# Designing a nanobody against a Reinekea UspA domain-containing protein

Target, a UspA domain-containing protein from Reinekea: MYQHILAPIDVSVPTIGEQILEKALFHLRYGNADITLLAVAPVKADENAIDEIRSQLMAFAEHHIAANEGRIHLKVSQGLPSDQVLKTATDIQAGAIFIGSHRGGGSQLGRPTLGSTAAKICSQAECDVVVVKAS

Starting nanobody, numbered sequentially along the chain: QVQLQESGGGLVQAGGSLRLSCAASGTTVSRNIVGWYRQAPGKEREFVAAIFLHGVTNYADSVKGRFTISRDNAKNTVYLQMNSLKPEDTAVYYCAVNAGDWWRLYEPDYWGQGTQVTVSS

Structure prediction before any mutation:
């Protein structure tokens, strides 16, 4: 069972974030895992934009934190998303990274494909990667 | 610079009530998760209550039903109403918030100076 799960969250698309978190919460409830929710600010974000992203992440997580006392942690970092996800996974010794397949609709043959961020994480992670399919 | 100033502590008899205040500057209480923590003599600091951005609240089991956390956004102030106080509630009470990269329920970044609450039997 995973002891620590990293779940990157795009605060601009909270419906996808909820689907990712719901899959990770199973391991918190039944598997004793801690969860870190990560938001990655763009490279060019100023301090006000980073503060807004932090507040959006807190707002996204608040009901989940309240329900799961002490086992959900939040992190905000700045940079290229795949790089920051991989770095954070190493820093917290994550057993798994739970990610979405892509940010928005791109498809080949009528099916979504992995976005470039997700593909890089799957290729380079040294822990398990769980790709949560959006519905 | 984030600054938190607690007030409202004091001496009260068991069964009594106190209301603590935490005035914040350098951060906006409605845009952060703000918590109350306490440390009794000889014990580790423990979580008491938190209020979240949209007014969701969370309480330690030992205070549920007796303590109420609330917020006045216009005054940038968080309150802890403490009713039915017990001698076991005697502690220094701290207001705290995270303003850095991490948020962890039990490890906030910025702390007030604390206010003493003493409950006599």
């Amino acid at each position: 069972m995973y002891q620590h799960i990293l779940a990157p969250i795009d605060v601009s698309v909270p419906t996808i974030g909820e689907q990712i978190l719901e899959k990770a919460l199973f391991h918190l409830r039944y598997g004793n895992a801690d969860i870190t929710l990560l938001a990655v600010a763009p490279v060019k974000a100023d301090e006000n934009a980073i503060d807004e992203i932090r507040s959006q992440l807190m707002a996204f997580a608040e009901h989940h934190i309240a329900a799961n006392e002490g086992r959900i942690h939040l992190k905000v970092s700045q940079g290229l998303p795949s790089d920051q996800v991989l770095k954070t996974a190493t820093d917290i010794q994550a057993g798994a990274i739970f990610i979405g397949s892509h940010r928005g609709g791109g498809s080949q043959l009528g099916r979504p494909t992995l976005g470039s961020t997700a593909a890089k994480i799957c290729s380079q992670a040294e822990c398990d990667v769980v790709v949560v399919k959006a519905s | 610079q984030v600054q938190l100033q607690e007030s409202g502590g004091g001496l009260v008899q068991a069964g009594g009530s106190l209301r603590l205040s935490c005035a914040a500057s350098g951060t906006t209480v409605s845009r952060n998760i703000v918590g109350w923590y306490r440390q009794a003599p000889g014990k580790e600091r423990e979580f008491v209550a938190a209020i979240f951005l949209h007014g969701v609240t969370n309480y330690a089991d030992s205070v549920k039903g007796r303590f109420t956390i609330s917020r006045d956004n216009a005054k940038n102030t968080v309150y802890l109403q403490m009713n039915s106080l017990k001698p076991e509630d005697t502690a220094v009470y701290y207001c705290a918030v995270n303003a850095g990269d991490w948020w962890r329920l039990y490890e906030p970044d910025y702390w007030g100076q604390g206010t003493q609450v003493t409950v006599s039997s």

Every structure and outcome here reflects a computed prediction of the interface rather than an experimental measurement.

## Y106R

The replacement Y106R, in the binder's CDR3, leaves predicted binding about the same. Tyrosine rests against G70 in a target loop, whereas arginine only grazes the neighboring E69, forming no salt bridge despite their opposite charges. The starting design remains the baseline.

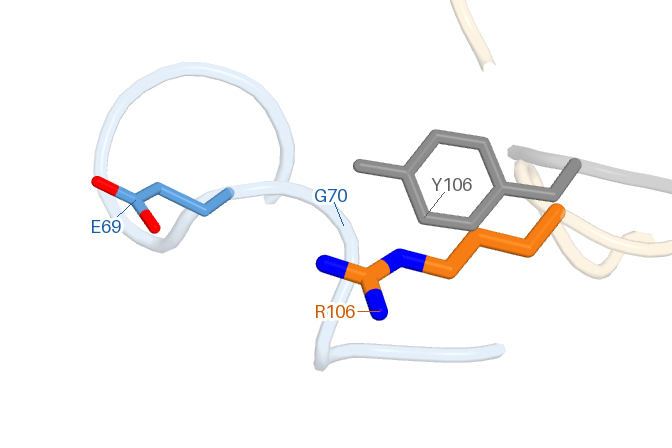
Y106R beside target E69 and G70, with the old side chain gray, the new one orange and target residues blue. Only one of the repeated predictions is pictured each time, with dashes for its possible hydrogen bonds; the text follows the consensus of the predictions, so the two can differ.

## W103F and Y106N

Together, W103F and Y106N in CDR3 are predicted to strengthen binding. The smaller ring at 103 gives up target M58 but still contacts I65 and L74, and the backbone hydrogen bond to L74 survives. Binder N106 loses the tyrosine's contact with target G70. These losses do not explain the gain, and neither replacement is isolated. Both enter the baseline.

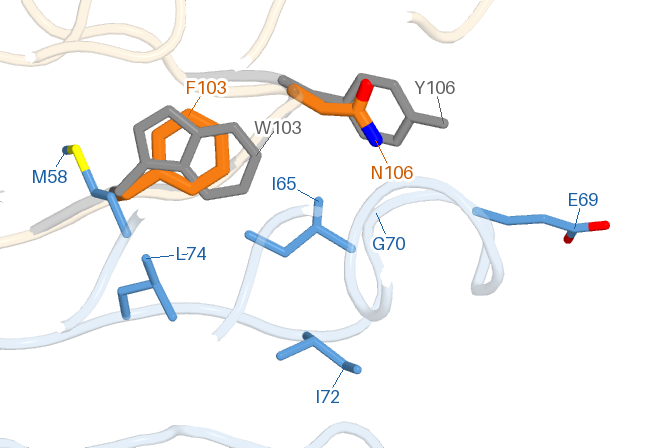
W103F and Y106N with target M58, I65, G70 and L74.

## F52D

F52D, in CDR2, is expected to make a far weaker binder. Phenylalanine lies against E62, I65 and A66 on a target helix; with aspartate, the complex cannot be modelled reliably. Removing a nonpolar ring and putting negative charge near target E62 are both plausible causes. The baseline keeps F52.

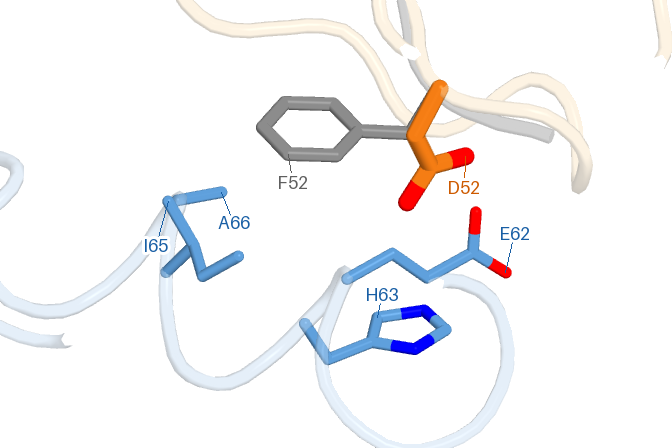
F52D laid onto the earlier pose, near target E62, I65 and A66.

## N32T and D101T

Combining N32T in CDR1 with D101T in CDR3 makes little difference to predicted binding. Binder position 32 loses only glancing contacts with target R54 and M58. T101 gives up the salt bridge to target K75 but keeps the backbone hydrogen bond with V76, suggesting that the charge is dispensable. Neither replacement is kept.

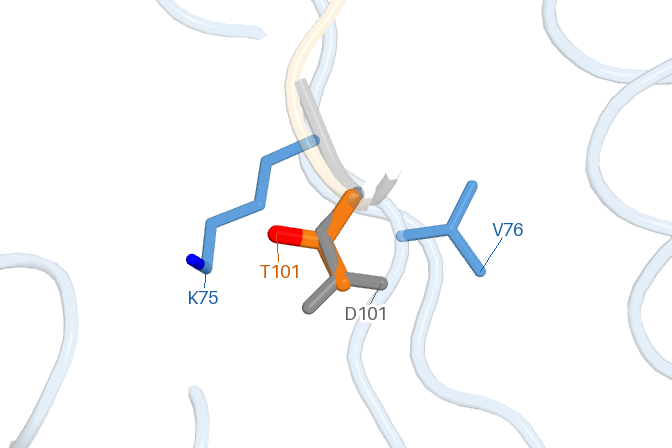
D101T with target K75 and V76.

## F52W and L53F

The CDR2 pair F52W and L53F is predicted to weaken binding greatly. Although both side chains grow, W52 loses target A66 and F53 loses target M58, while their other helix contacts persist. The larger rings may fit poorly against the helix, but their effects cannot be separated. The baseline stands.

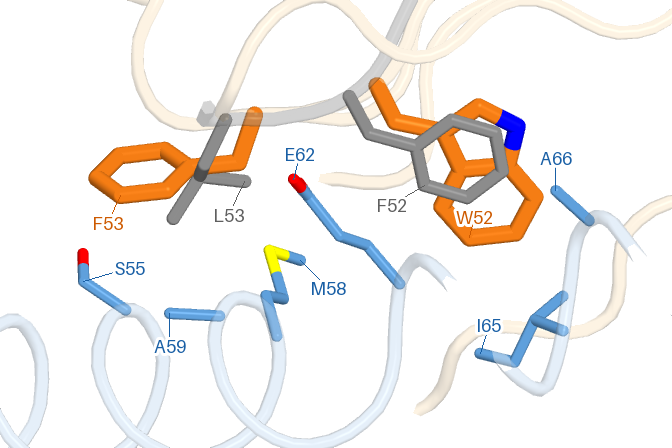
F52W and L53F with target S55, M58, E62, I65 and A66.

## H54R and W102F

With H54R in CDR2 and W102F in CDR3, the variant is expected to be a weaker binder. Arginine retains the backbone hydrogen bond to target E62 but loses the one made by histidine's side chain. F102 contacts target L74 and K75 without reaching T36 and I92 as tryptophan does. Either loss could matter, and the pair is dropped.

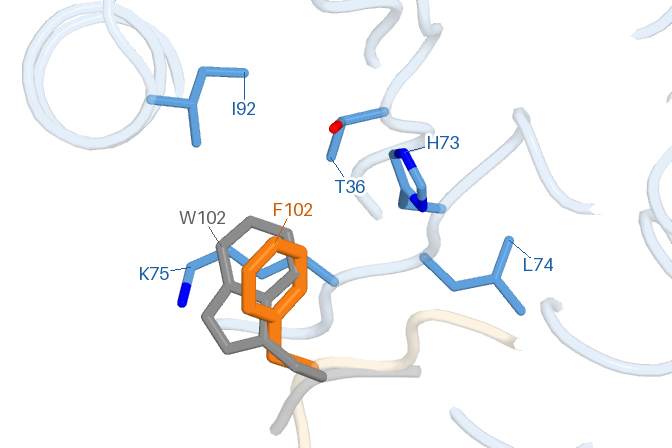
W102F with target T36, L74, K75 and I92.

## R31K

Predicted binding is essentially unchanged by R31K in CDR1. Arginine forms a salt bridge with target E52 and hydrogen bonds to S55, while lysine merely brushes D51. Binder H54 gains contacts with target S55 and M58, which may offset this and some lost CDR2 packing. R31 stays in the baseline.

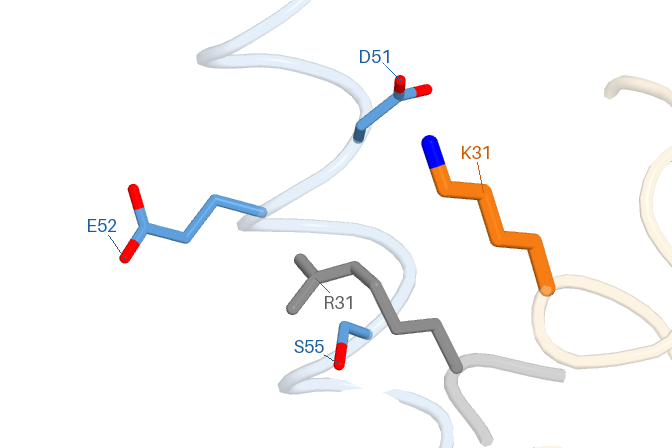
R31K with target D51, E52 and S55.

## W102L and F103N

W102L with F103N is predicted to weaken binding sharply. In the baseline, these CDR3 rings cover target T36, K75, I92, I65 and L74. The variant has no dependable modelled position on the target, so its contacts are unknown, though the loss of so much nonpolar surface is a likely cause. Neither replacement is carried forward.

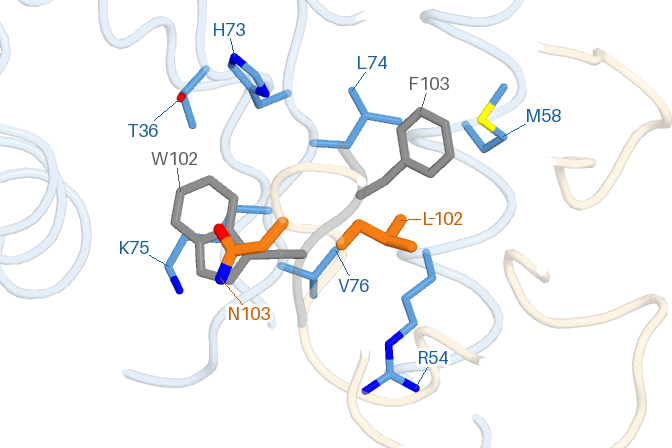
W102L and F103N with target T36, M58, L74 and K75.

## H54K

The H54K variant is expected to bind about as well as the baseline. Lysine still lies against target A59 and E62 and keeps the backbone hydrogen bond to E62. Histidine's side-chain hydrogen bond is lost, so it appears nonessential in this setting. The baseline retains histidine.

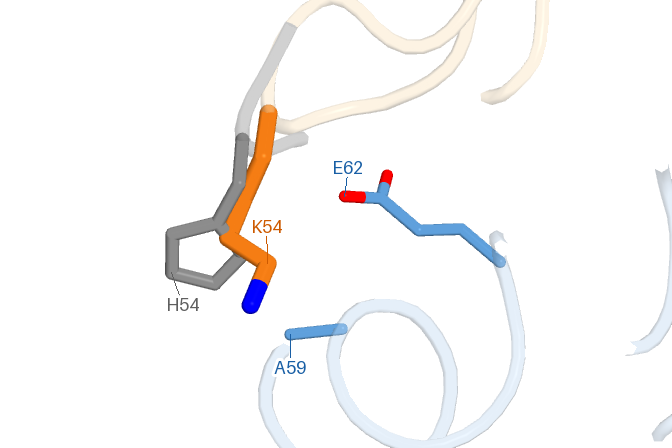
H54K with target A59 and E62.

## F52R and R104Y

A far weaker binder is expected from F52R in CDR2 plus R104Y in CDR3. The original residues contact the target helix and target H73, respectively, but the variant cannot be placed with confidence. As with F52D, a charge replaces the ring beside target I65 and A66, which may be the problem, although R104Y could contribute. Both are discarded.

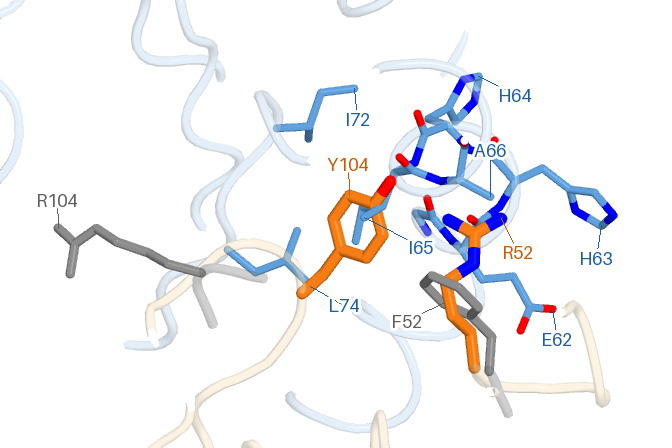
F52R and R104Y laid onto the earlier pose, near target E62, I65, A66 and L74.

## D101N and F103N

D101N and F103N together are predicted to weaken binding greatly. Their backbone hydrogen bonds to target V76 and L74 persist, but N101 loses the salt bridge to target K75, and N103 touches target M58 instead of I65 and L74. Because the D101T variant tolerates losing that bridge, the small polar residue at 103 is the likelier cause. The baseline is unchanged.

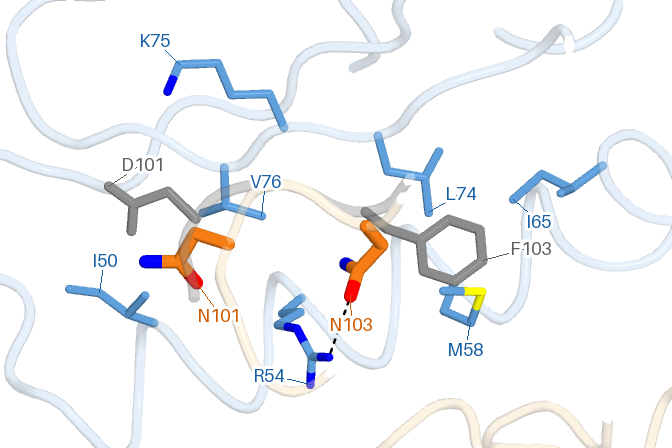
D101N and F103N with target M58, I65, L74, K75 and V76.

## L53P and W102Y

Pairing L53P in CDR2 with W102Y in CDR3 is expected to give a stronger binder. Proline keeps only target M58, and tyrosine only target K75. Meanwhile, binder H54 gains packing and a hydrogen bond with target S55, and binder R31 loses its bridge to target E52 and approaches the like-charged target R54.

Proline restricts the backbone and might hold CDR2 in a favorable shape, but the contacts do not clearly explain the gain or assign it to either replacement. Both join the baseline.

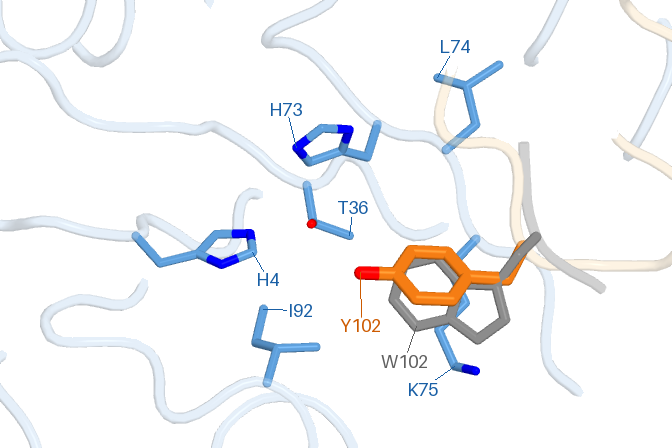
W102Y with target T36, H73, K75 and I92.

## P53S and H54R

The adjacent replacements P53S and H54R are predicted to weaken binding severely. Serine only skims target M58 and E62. Arginine gains a salt bridge with target E52 but abandons histidine's hydrogen bonds to S55 and E62 and most of its packing. The new charge pair apparently cannot make up for a looser fit along the helix. The baseline stays as it is.

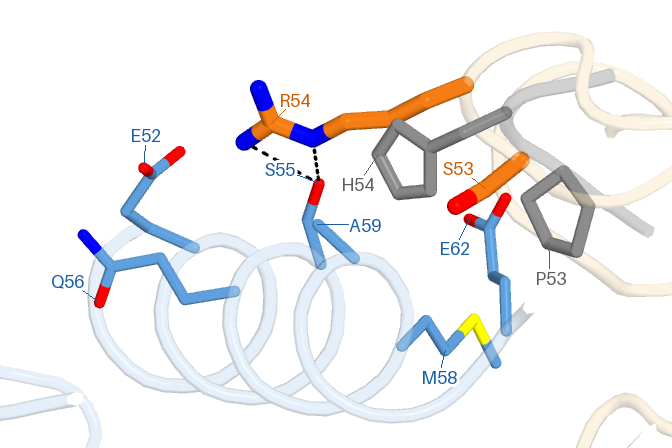
P53S and H54R with target E52, S55, M58, A59 and E62.

## F103W

Restoring tryptophan through F103W is predicted to strengthen binding. In the current baseline, F103 contacts target R54, M58 and L74. The larger indole keeps these and reaches V76, with the backbone hydrogen bond to L74 intact. This added nonpolar contact plausibly explains the gain, and W103 enters the baseline.

The earlier improvement with the opposite replacement may therefore owe more to Y106N, or the preferred ring may depend on the surrounding residues.

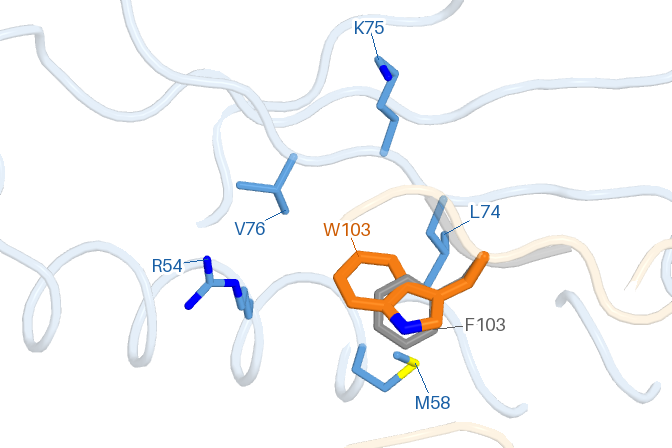
F103W with target R54, M58, L74 and V76.

## D101N and W103L

D101N with W103L leaves expected binding roughly level. Binder D101 now forms its salt bridge with target R54, and asparagine loses it. Leucine retains target R54, M58 and L74 but misses V76. New hydrogen bonds from binder R31, N32 and G100 to target R54 may compensate.

Compared with the D101N and F103N pair, this suggests that nonpolar character matters at 103, though the backgrounds differ. Neither replacement is adopted.

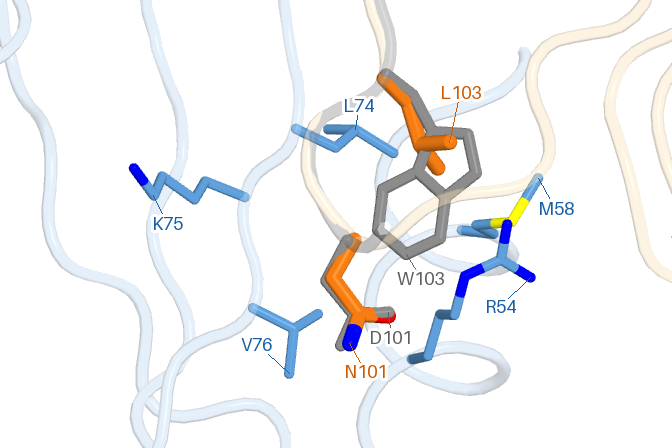
D101N and W103L with target R54, M58, L74 and V76.

## Y102F

Y102F has no appreciable effect on predicted binding. Either ring rests against target K75, so the tyrosine hydroxyl seems to add little. Y102 remains in the baseline.

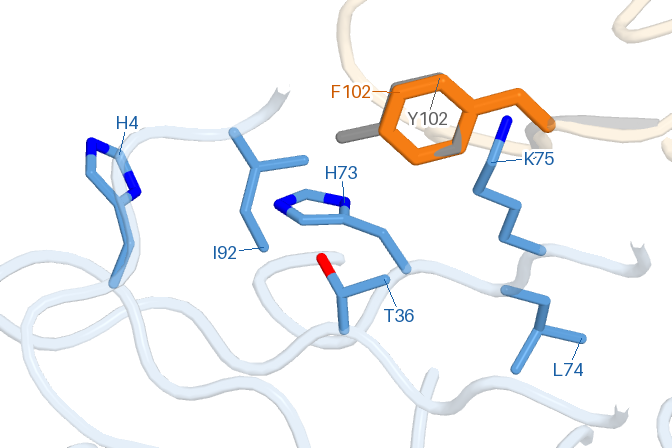
Y102F with target T36, H73, K75 and I92.

## P53I and D101S

The variant carrying P53I and D101S is expected to be a much weaker binder. Isoleucine keeps target M58 and adds S55 packing and a backbone hydrogen bond to E62. Serine preserves the backbone bond to target V76 but loses the packing on R54 and V76 and the R54 salt bridge.

Other variants tolerate a neutral residue at 101, so charge alone is an unlikely explanation. Lost packing there or lost rigidity at 53 may contribute. The pair is not kept.

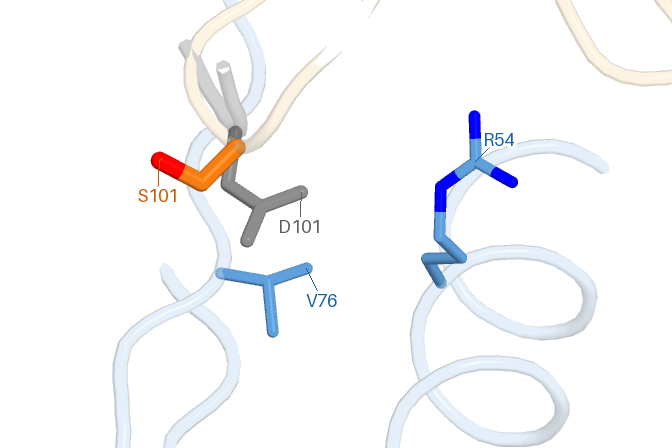
D101S with target R54 and V76.

## H54R and N58F

H54R and N58F, both in CDR2, are predicted to weaken binding greatly. F58 keeps target A66 and adds E69, but arginine loses histidine's hydrogen bonds to target S55 and E62. Binder W103 also shifts from target R54, M58 and L74 toward I65, suggesting that the disturbance spreads to CDR3. Neither replacement can be blamed alone, and the baseline holds.

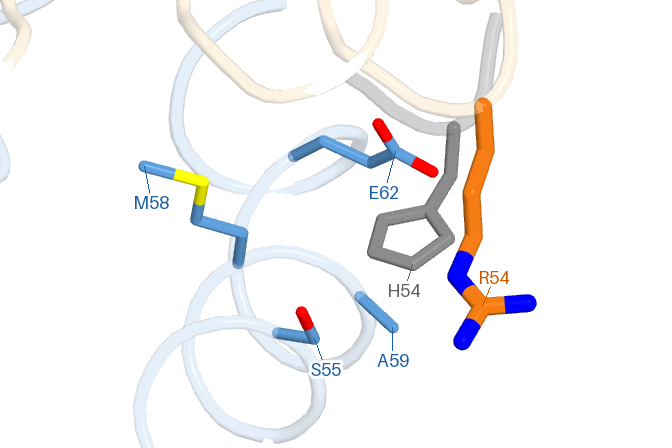
H54R with target S55, M58, A59 and E62.

## The final design

The best design is the baseline established by F103W. It differs from the start by L53P, W102Y and Y106N, and is expected to be a far stronger binder. In its confidently modelled interface, binder N106 hydrogen bonds to the backbone of target E69 and G70.

Final sequence: QVQLQESGGGLVQAGGSLRLSCAASGTTVSRNIVGWYRQAPGKEREFVAAIFPHGVTNYADSVKGRFTISRDNAKNTVYLQMNSLKPEDTAVYYCAVNAGDYWRLNEPDYWGQGTQVTVSS

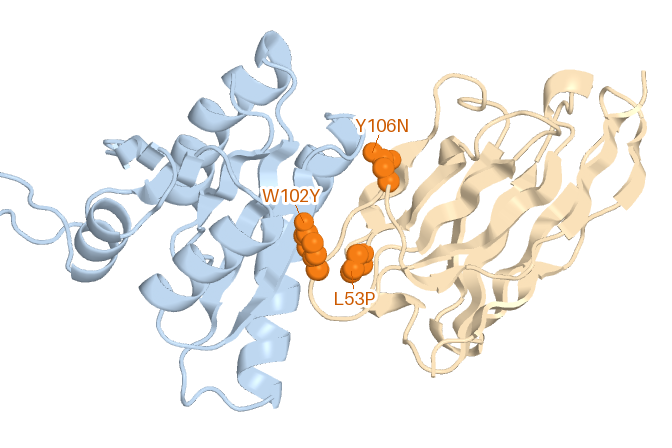
The whole final complex, with the target pale blue, the binder pale orange and side chains that differ from the start as orange spheres.

## What this target wants from a binder

The predictions favor a binder that fits CDR2 against the target helix from S55 to A66 and pairs the CDR3 backbone with the target strand at L74 and V76.

In CDR2, they favor phenylalanine at 52 beside target I65, proline at 53 against target M58, and histidine at 54 hydrogen bonding to target S55 and E62. The support for proline comes only from paired replacements, and lysine is tolerated at 54 in an earlier baseline.

In CDR3, they favor a substantial nonpolar side chain at 103, preferably tryptophan in the final setting. Position 102 suits tyrosine or phenylalanine against target K75, and asparagine at 106 suits the target loop. At 101, the backbone hydrogen bond persists across replacements, while the charge appears optional.

The predictions argue against charge at binder position 52, enlarging 52 and 53 together, and asparagine at 103. Arginine at binder position 54 also warrants caution, although, like N103, it appears only in pairs.